Scientist: The site on this Clostridium YmaF family protein is a stretch of strands and loops rich in leucine, valine and tyrosine. How does a nanobody cover such a greasy surface closely enough to exclude water, without crowding it?

The target sequence is: MKQSQTNKRQTHNHEFQSSVDYVKDGEGMEHSHRIAGVTGPSIKDGQSHVHKVNIFIDTSSDHYHEISGTTVPALYINGRKHVHLLMGTTTYDDGHEHNYYLTTLVEDPTTMQKDNKY

The starting nanobody is: EVQLLESGGGLVQPGGSLRLSCAASGFTSDPLYMSWVRQAPGKGPEWVSGINSDGGSTYYADSVKGRFTISRDNSKNTLYLQMNSLRAEDTAVYYCARLTLEEDGRLIIYRGQGTLVTVSS

Backbone model:
């Protein structure tokens, strides 16, 4: 289904990169999967906000899993930028599941400051 | 060597209370954030509560709001979780977690070994 873009103002999202915990597959091989993705837009949560995540993680040992969850509220690191934690368990595939616990990157990490202060 | 050591877990009846502690040692920088995460048998990790470094702003999962209180004592480098009105579904291993900004700019999450809380009727 195709949906036309409206003139609504967008909020923000966050990139994340991580890995799941190591577990043994059906052949007893210790393995992990890499996590890489971008959260959905911010969702108001009281005085703060959260983000939803719904992605595949990469293939390892001839299988893959999905991650679906909601971040914890924003964690401000220097008064200007914030990150979020995300934790949970992957889908159950290939006879197992993985735990994960990660932090996102800050929002909008590549825009130069107007005054160019570094 | 950095260490997070949780204590205070145990067996308690529904409606009871427990106070968890997490002593931090060996860290060379202040935390950006400290939190409690729990994992019930057969379940994934679940965030419970957190406290920012910015003056103690506190946050709670909906499942524990009004029953649990997070606090810290900076002079003892210790994080606390006061758990009241405990329920069977609070049974889990509780982990202390610490978010730090490393000198190279990476954000690192440290977790302890956990302390078991069992709420049994």

Colleague: It starts with both loops and framework. Numbering each chain sequentially, rather than by an antibody scheme, binder Val37 lies against target Met87 and Tyr101, and binder Trp47 against target Val72, Pro73 and Met87. All three CDR loops add contacts. The structures are computed rather than measured, so every effect on binding is a prediction too.

Scientist: Take p.Leu101Glu in CDR3, where the binder's leucine has no stable contact with the target. Is this design predicted to be a stronger binder than the start, or a weaker one?

Colleague: Neither; it is predicted to bind equivalently. Glutamate finds no steady partner either, which may explain the tolerance. Binder Ile109 picks up target Thr103, while binder Gly44 loses its backbone hydrogen bond to target Thr89. The start remains the running best.

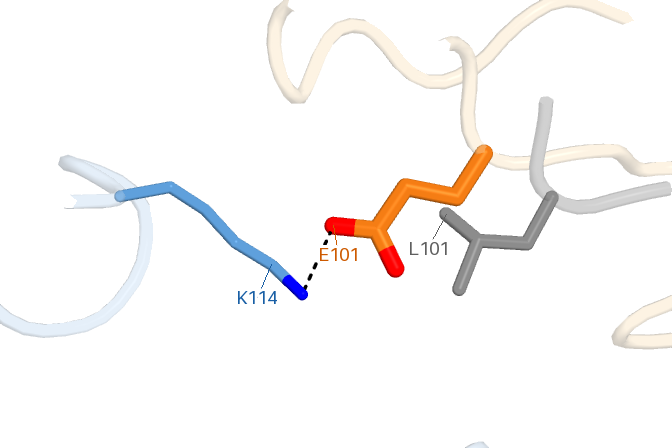
The p.Leu101Glu mutation near target Lys114, with the old side chain gray, the new one orange and the target blue. Dashes in these pictures mark polar contacts in a single prediction; a bond that most other predictions lack is treated as absent in the text.

Scientist: Binder Ile109, also in CDR3, rests against target Tyr101 and Leu102. Does p.Ile109Val bind more tightly than the running best?

Colleague: No; predicted binding is weaker, so isoleucine stays. Valine keeps target Tyr101 but no longer reaches Leu102. Being one carbon smaller, it probably leaves some of this hydrophobic patch uncovered.

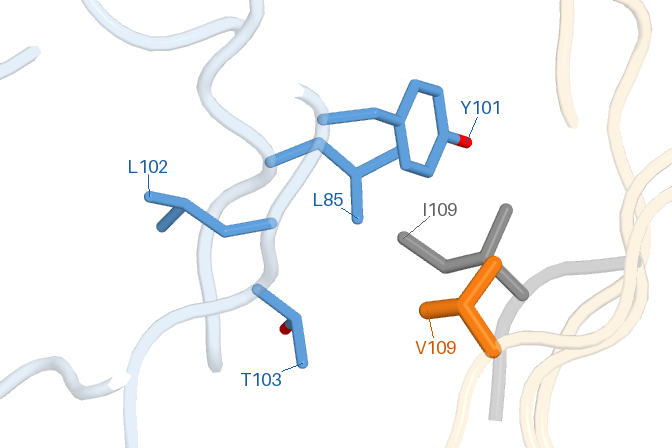
The p.Ile109Val mutation with target Leu85, Tyr101, Leu102 and Thr103.

Scientist: Nearby, binder Leu107 touches target Val83 and Thr103. Explain briefly how p.Leu107Ile changes binding.

Colleague: It leaves predicted binding about as is, and is not kept. Isoleucine holds only target Val83, but binder Ile109 takes up target Thr103 and binder Leu99 meets target Leu85. The packing seems merely redistributed.

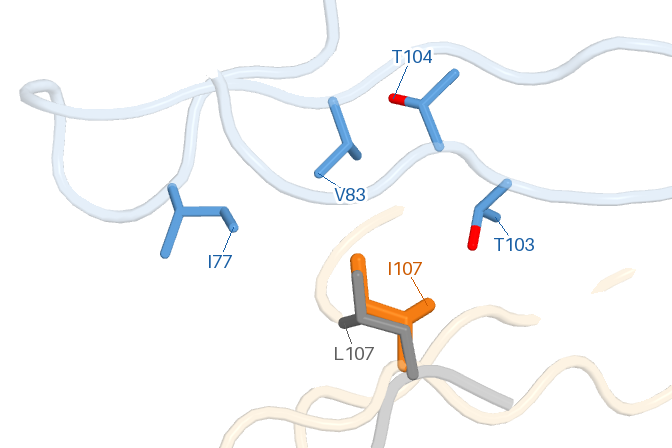
The p.Leu107Ile mutation with target Ile77, Val83, Thr103 and Thr104.

Scientist: In CDR2, binder Tyr59 lies against target Pro73. Which better describes p.Tyr59Phe, stronger or weaker than the running best?

Colleague: Neither; modelled binding is equivalent, and tyrosine stays. Without its hydroxyl the ring only grazes target Pro73, suggesting that close packing there contributes little.

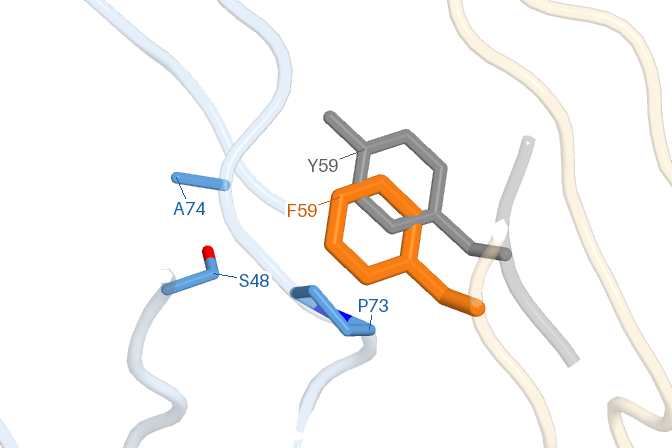
The p.Tyr59Phe mutation with target Ser48, Pro73 and Ala74.

Scientist: Binder Tyr33 in CDR1 covers target Leu75 and Leu85, and binder Leu107 meets target Val83 and Thr103. Does p.Tyr33Arg/p.Leu107Gly bind more tightly?

Colleague: No; predicted binding is far weaker, and the pair is dropped. The binder cannot be placed reliably, so its new contacts are unknown. A charge beside leucines could be costly, as could replacing a hydrophobic side chain with flexible glycine, but the effects cannot be separated.

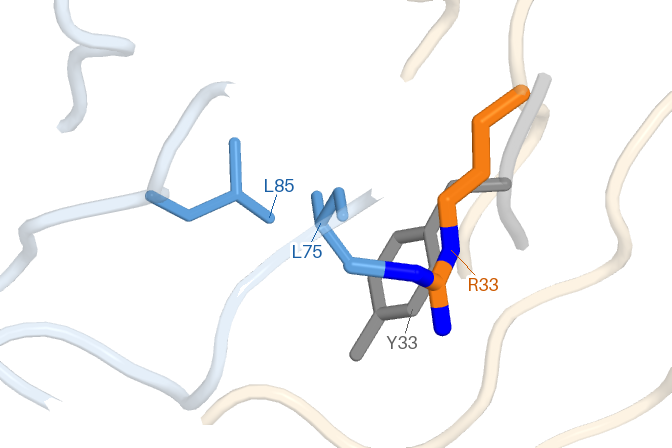
The p.Tyr33Arg mutation with target Leu75 and Leu85.

Scientist: What does p.Leu107Tyr/p.Ile109Tyr do to binding? It replaces the side chains touching target Val83 and Thr103, and Tyr101 and Leu102, respectively.

Colleague: It erodes predicted binding, so neither is kept. Binder Tyr107 touches target Ile77 instead, and binder Tyr109 target Leu85. The binder also loses its Gly44 hydrogen bond and Tyr59 packing, so the two bulky rings may shift how it sits.

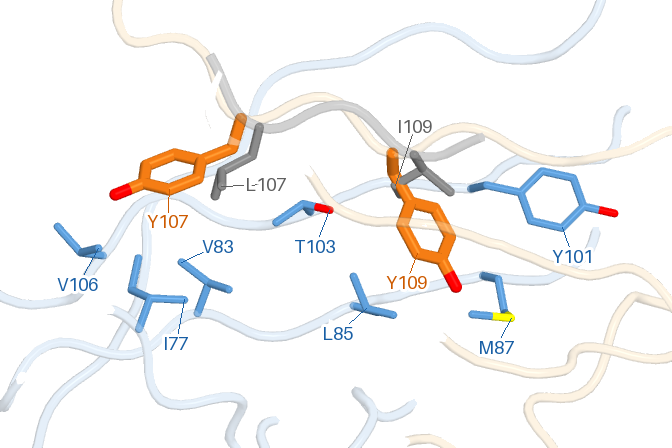
The p.Leu107Tyr/p.Ile109Tyr pair with target Ile77, Val83, Leu85, Tyr101 and Thr103.

Scientist: With p.Leu107Ser/p.Ile109Glu, polar side chains replace the same two, over the same four target residues. Is that a stronger binder or a weaker one?

Colleague: A weaker one, by prediction, and the start still stands. Binder Ser107 only brushes target Thr103, while binder Glu109 lies against target Tyr101 and hydrogen-bonds to it. That bond probably cannot repay the lost hydrophobic packing and the cost of stripping water from a carboxylate.

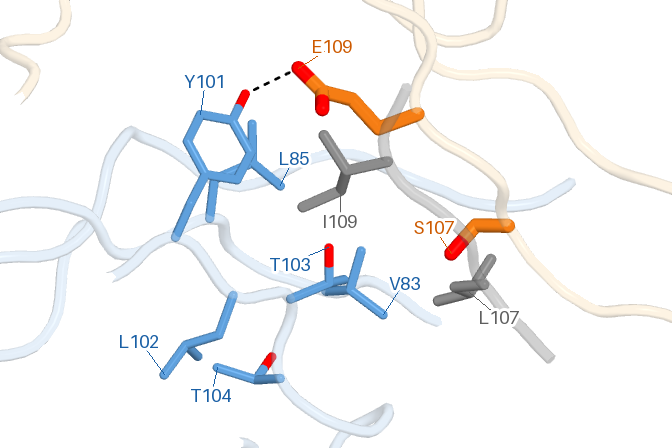
The p.Leu107Ser/p.Ile109Glu pair with target Val83, Tyr101, Leu102 and Thr103.

Scientist: Then p.Ile109Leu swaps the isoleucine on target Tyr101 and Leu102 for its isomer. Does it bind more tightly?

Colleague: Yes, it is predicted to, and it becomes the running best. Leucine contacts target Leu85 and Leu102; branching farther from the backbone probably suits these strands. Binder Gln39 gains a hydrogen bond to target Asn99, and binder Pro45 and Leu99 reach target Met87 and Thr103, respectively. The binder's Gly44 hydrogen bond and Tyr59 packing disappear, so neither looks essential.

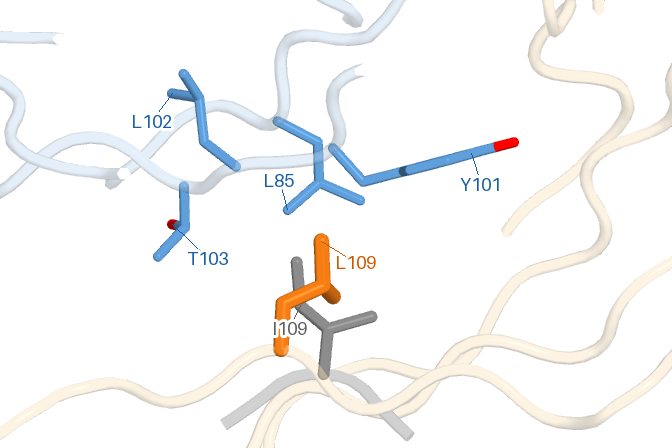
The p.Ile109Leu mutation with target Leu85, Tyr101, Leu102 and Thr103.

Scientist: Binder Ser53 and Asp54 in CDR2 have no lasting target contacts. How does p.Ser53Glu/p.Asp54Ser change binding?

Colleague: It boosts predicted binding, and both mutations join Leu109 in the running best. Neither new residue touches the target steadily, so the contacts do not explain the gain, and neither can take the credit alone.

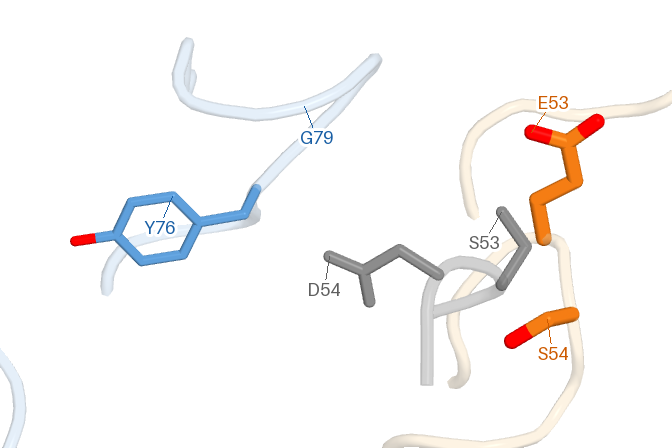
The p.Ser53Glu/p.Asp54Ser pair with target Tyr76 and Gly79.

Scientist: Binder Arg106 in CDR3 also lacks a steady partner. Is p.Arg106Ser stronger or weaker than the running best?

Colleague: Neither; it is expected to bind equivalently, and arginine stays. Serine makes no stable contact either, so the charge here seems to matter little.

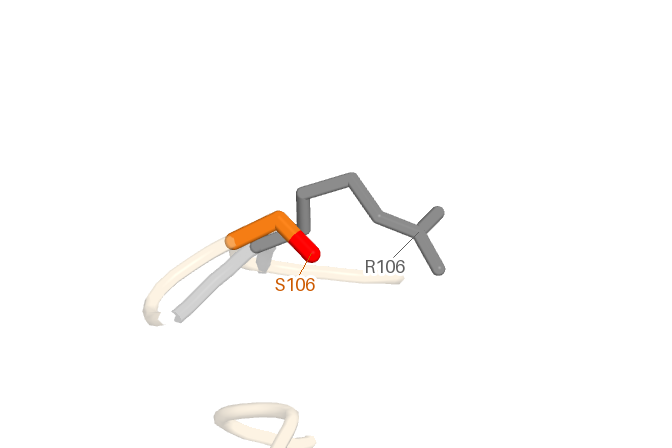
The p.Arg106Ser mutation, with no target residue near enough to draw.

Scientist: In the running best, binder Leu109 now spans target Leu85, Tyr101 and Leu102. Does the reversion p.Leu109Ile bind more tightly?

Colleague: No; computed binding is weaker, so leucine stays. Isoleucine keeps target Leu85 and Leu102 but trades Tyr101 for Thr103. Since the isomers are equal in size, the preference probably comes from shape.

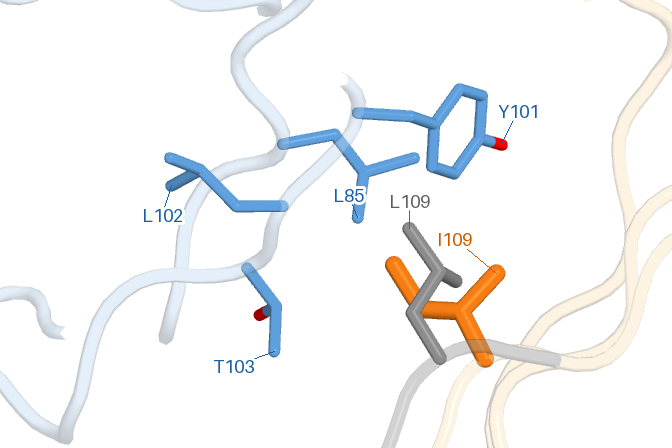
The p.Leu109Ile mutation with target Leu85, Tyr101, Leu102 and Thr103.

Scientist: How does p.Tyr33Trp/p.Leu109Val change binding? It alters that same leucine and the tyrosine covering target Leu75 and Leu85.

Colleague: It erodes predicted binding severely and is dropped. Binder Trp33 keeps only target Leu75, and binder Val109 touches target Tyr101 and Thr103, so neither covers target Leu85 or Leu102. The salt bridge from binder Arg111 to target Asp21 also goes. Valine's earlier result suggests it bears some blame; tryptophan's share is unknown.

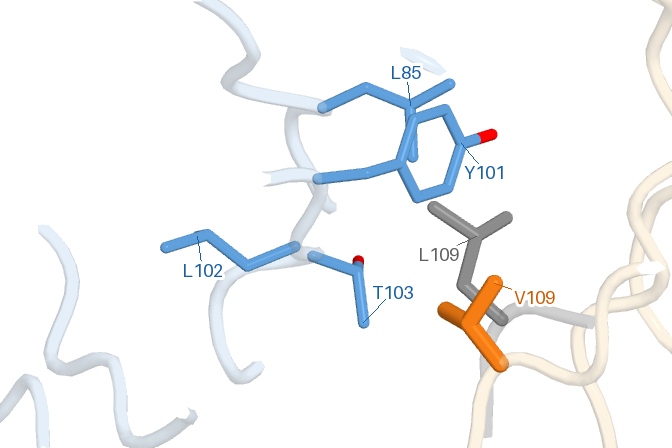
The p.Leu109Val mutation with target Leu85, Tyr101, Leu102 and Thr103.

Scientist: Binder Leu107 now only skims target Val83, Thr103 and Thr104, while binder Leu109 holds target Leu85, Tyr101 and Leu102. Is p.Leu107Phe/p.Leu109Ile a stronger binder or a weaker one?

Colleague: A far weaker one in the predictions, so it is set aside. Phenylalanine reaches target Ile77, Val83 and Val106, and isoleucine keeps leucine's partners while adding target Thr103. However, binder Arg111 again loses its salt bridge. Touching more residues need not mean fitting better, and isoleucine alone is already unfavorable here.

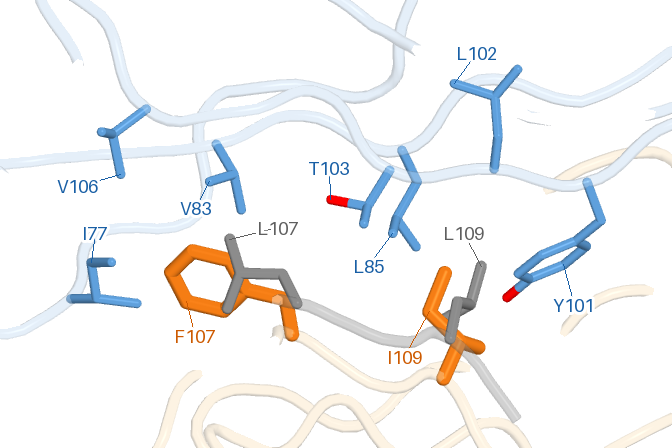
The p.Leu107Phe/p.Leu109Ile pair with target Ile77, Val83, Leu85, Tyr101 and Val106.

Scientist: Back in CDR1, binder Tyr33 sits on target Leu75 and Leu85, while binder Met34 has no steady target contact. Does p.Tyr33Val/p.Met34Leu bind more tightly?

Colleague: Yes, modelled binding is tighter, and both enter the running best. Valine touches just target Leu75, and binder Leu34 has no stable target partner. Binder Tyr59 gains a hydrogen bond to the backbone of target Tyr76, and binder Leu107 meets target Leu105. A smaller residue at 33 may let neighboring loops settle against the target, though Leu34 could contribute indirectly.

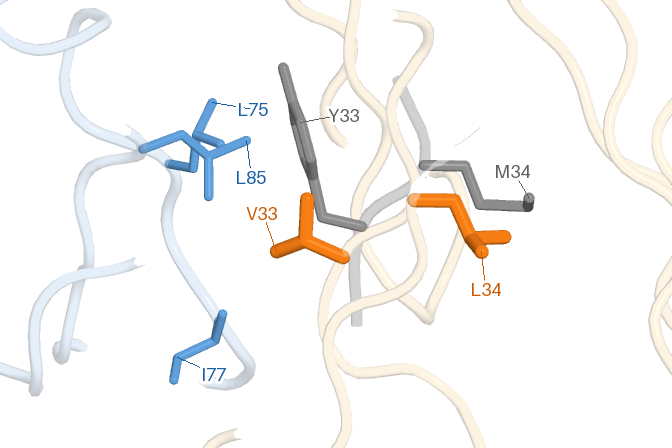
The p.Tyr33Val/p.Met34Leu pair with target Leu75, Ile77 and Leu85.

Scientist: Binder Glu53 has no steady partner, and binder Leu107 now rests on target Leu105. What is the effect of p.Glu53Thr/p.Leu107Phe?

Colleague: It leaves predicted binding essentially as is, and neither is carried forward. Threonine makes no steady contact, while phenylalanine spreads over target Ile77, Val83, Leu105 and Val106. Binder Asn52 gains a hydrogen bond to the backbone of target Tyr76. The ring seems tolerated when binder Leu109 is present, but the added contacts bring no clear benefit.

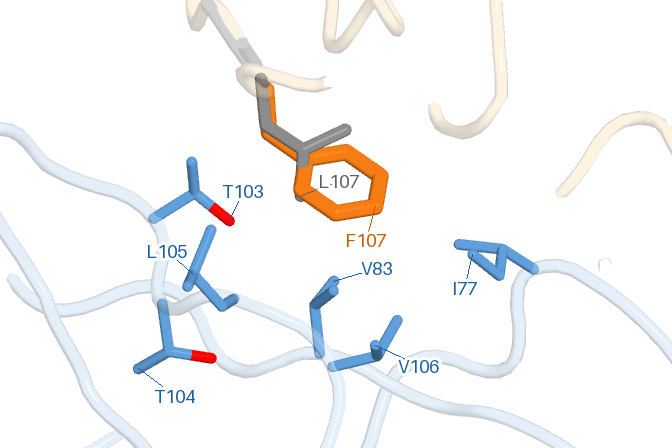
The p.Leu107Phe mutation with target Ile77, Val83, Leu105 and Val106.

Scientist: In CDR1, binder Leu32 touches target Ile77 and Tyr118, and binder Val33 target Leu75. Which describes p.Leu32Trp/p.Val33Tyr, stronger or weaker?

Colleague: Much weaker, as modelled, so the running best stands. Tryptophan keeps target Ile77 but exchanges Tyr118 for Val83, and tyrosine adds target Leu85. Binder Gln39 and Tyr59 lose their hydrogen bonds to target Tyr101 and Tyr76, respectively, and binder Leu107 leaves target Leu105. Two adjacent large rings may prop the interface open.

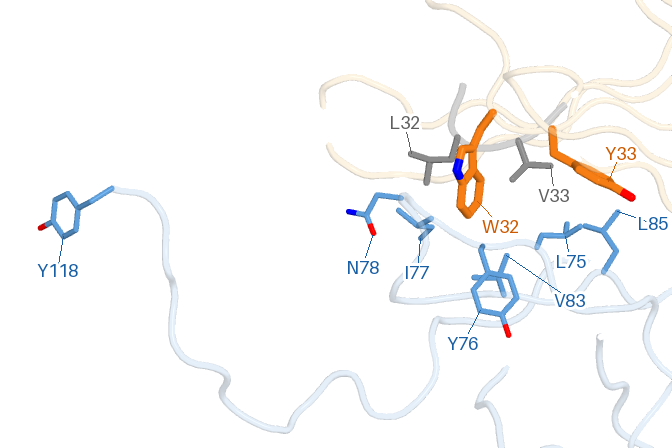
The p.Leu32Trp/p.Val33Tyr pair with target Leu75, Ile77, Val83, Leu85 and Tyr118.

Scientist: With binder Val33 on target Leu75, and binder Leu109 on target Leu85, Tyr101 and Leu102, does p.Val33Tyr/p.Leu109Val tighten binding?

Colleague: No; predicted binding is far weaker, and neither is kept. Tyrosine covers target Leu75 and Leu85, while valine touches target Tyr101 and Thr103. Binder Gln39 and Pro45 lose their hold on target Tyr101, and binder Tyr59 its packing against target Leu75. Extra bulk in CDR1 with less reach in CDR3 may seat the binder less well.

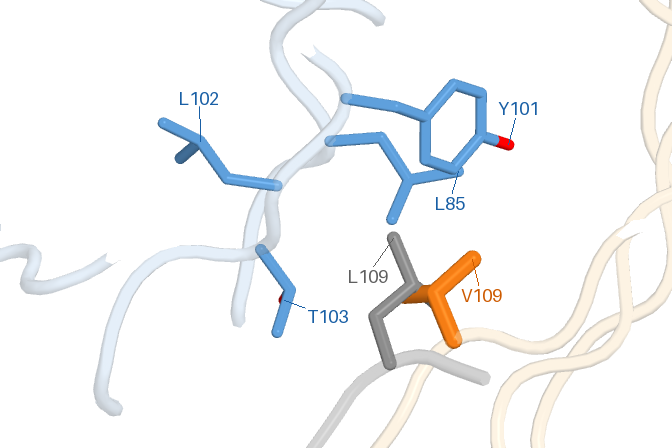
The p.Leu109Val mutation beside target Leu85, Tyr101, Leu102 and Thr103.

Scientist: Which design is best overall?

Colleague: The one carrying p.Tyr33Val/p.Met34Leu/p.Ser53Glu/p.Asp54Ser/p.Ile109Leu, which is predicted to bind far better than the start, with a confidently modelled interface.

Its sequence is: EVQLLESGGGLVQPGGSLRLSCAASGFTSDPLVLSWVRQAPGKGPEWVSGINESGGSTYYADSVKGRFTISRDNSKNTLYLQMNSLRAEDTAVYYCARLTLEEDGRLILYRGQGTLVTVSS

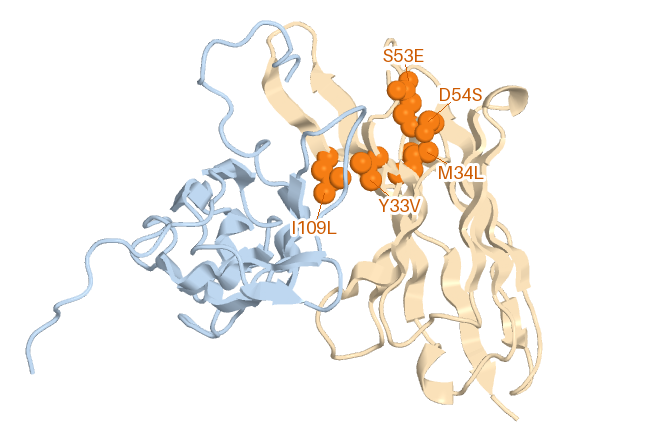
The whole final complex, with the target pale blue, the binder pale orange and side chains that differ from the start as orange spheres.

Scientist: So what does this target want from a binder?

Colleague: The predictions favor hydrophobic side chains of well-matched shape. The clearest case is leucine at binder position 109, over target Leu85, Tyr101 and Leu102. In CDR1 they favor Leu32 against target Ile77 and Tyr118, and compact Val33, accompanied by Leu34, against target Leu75. The binder's Glu53 and Ser54 are favored as a pair, for unclear reasons.

Binder Val37, Pro45 and Trp47 surround target Met87. Binder Gln39 hydrogen-bonds to target Asn99 and Tyr101, and binder Arg111 pairs with target Asp21 while also holding Tyr101. These framework positions are never varied, so their importance is inferred from contacts. Binder Tyr59 adds a hydrogen bond to the target backbone, and position 107 appears to accept leucine, isoleucine or phenylalanine, depending on its neighbors.

The predictions disfavor valine or isoleucine at binder position 109, and paired aromatic rings at 32 and 33 or at 107 and 109. They also disfavor combining a charge at 33 or 109 with a very small residue at 107.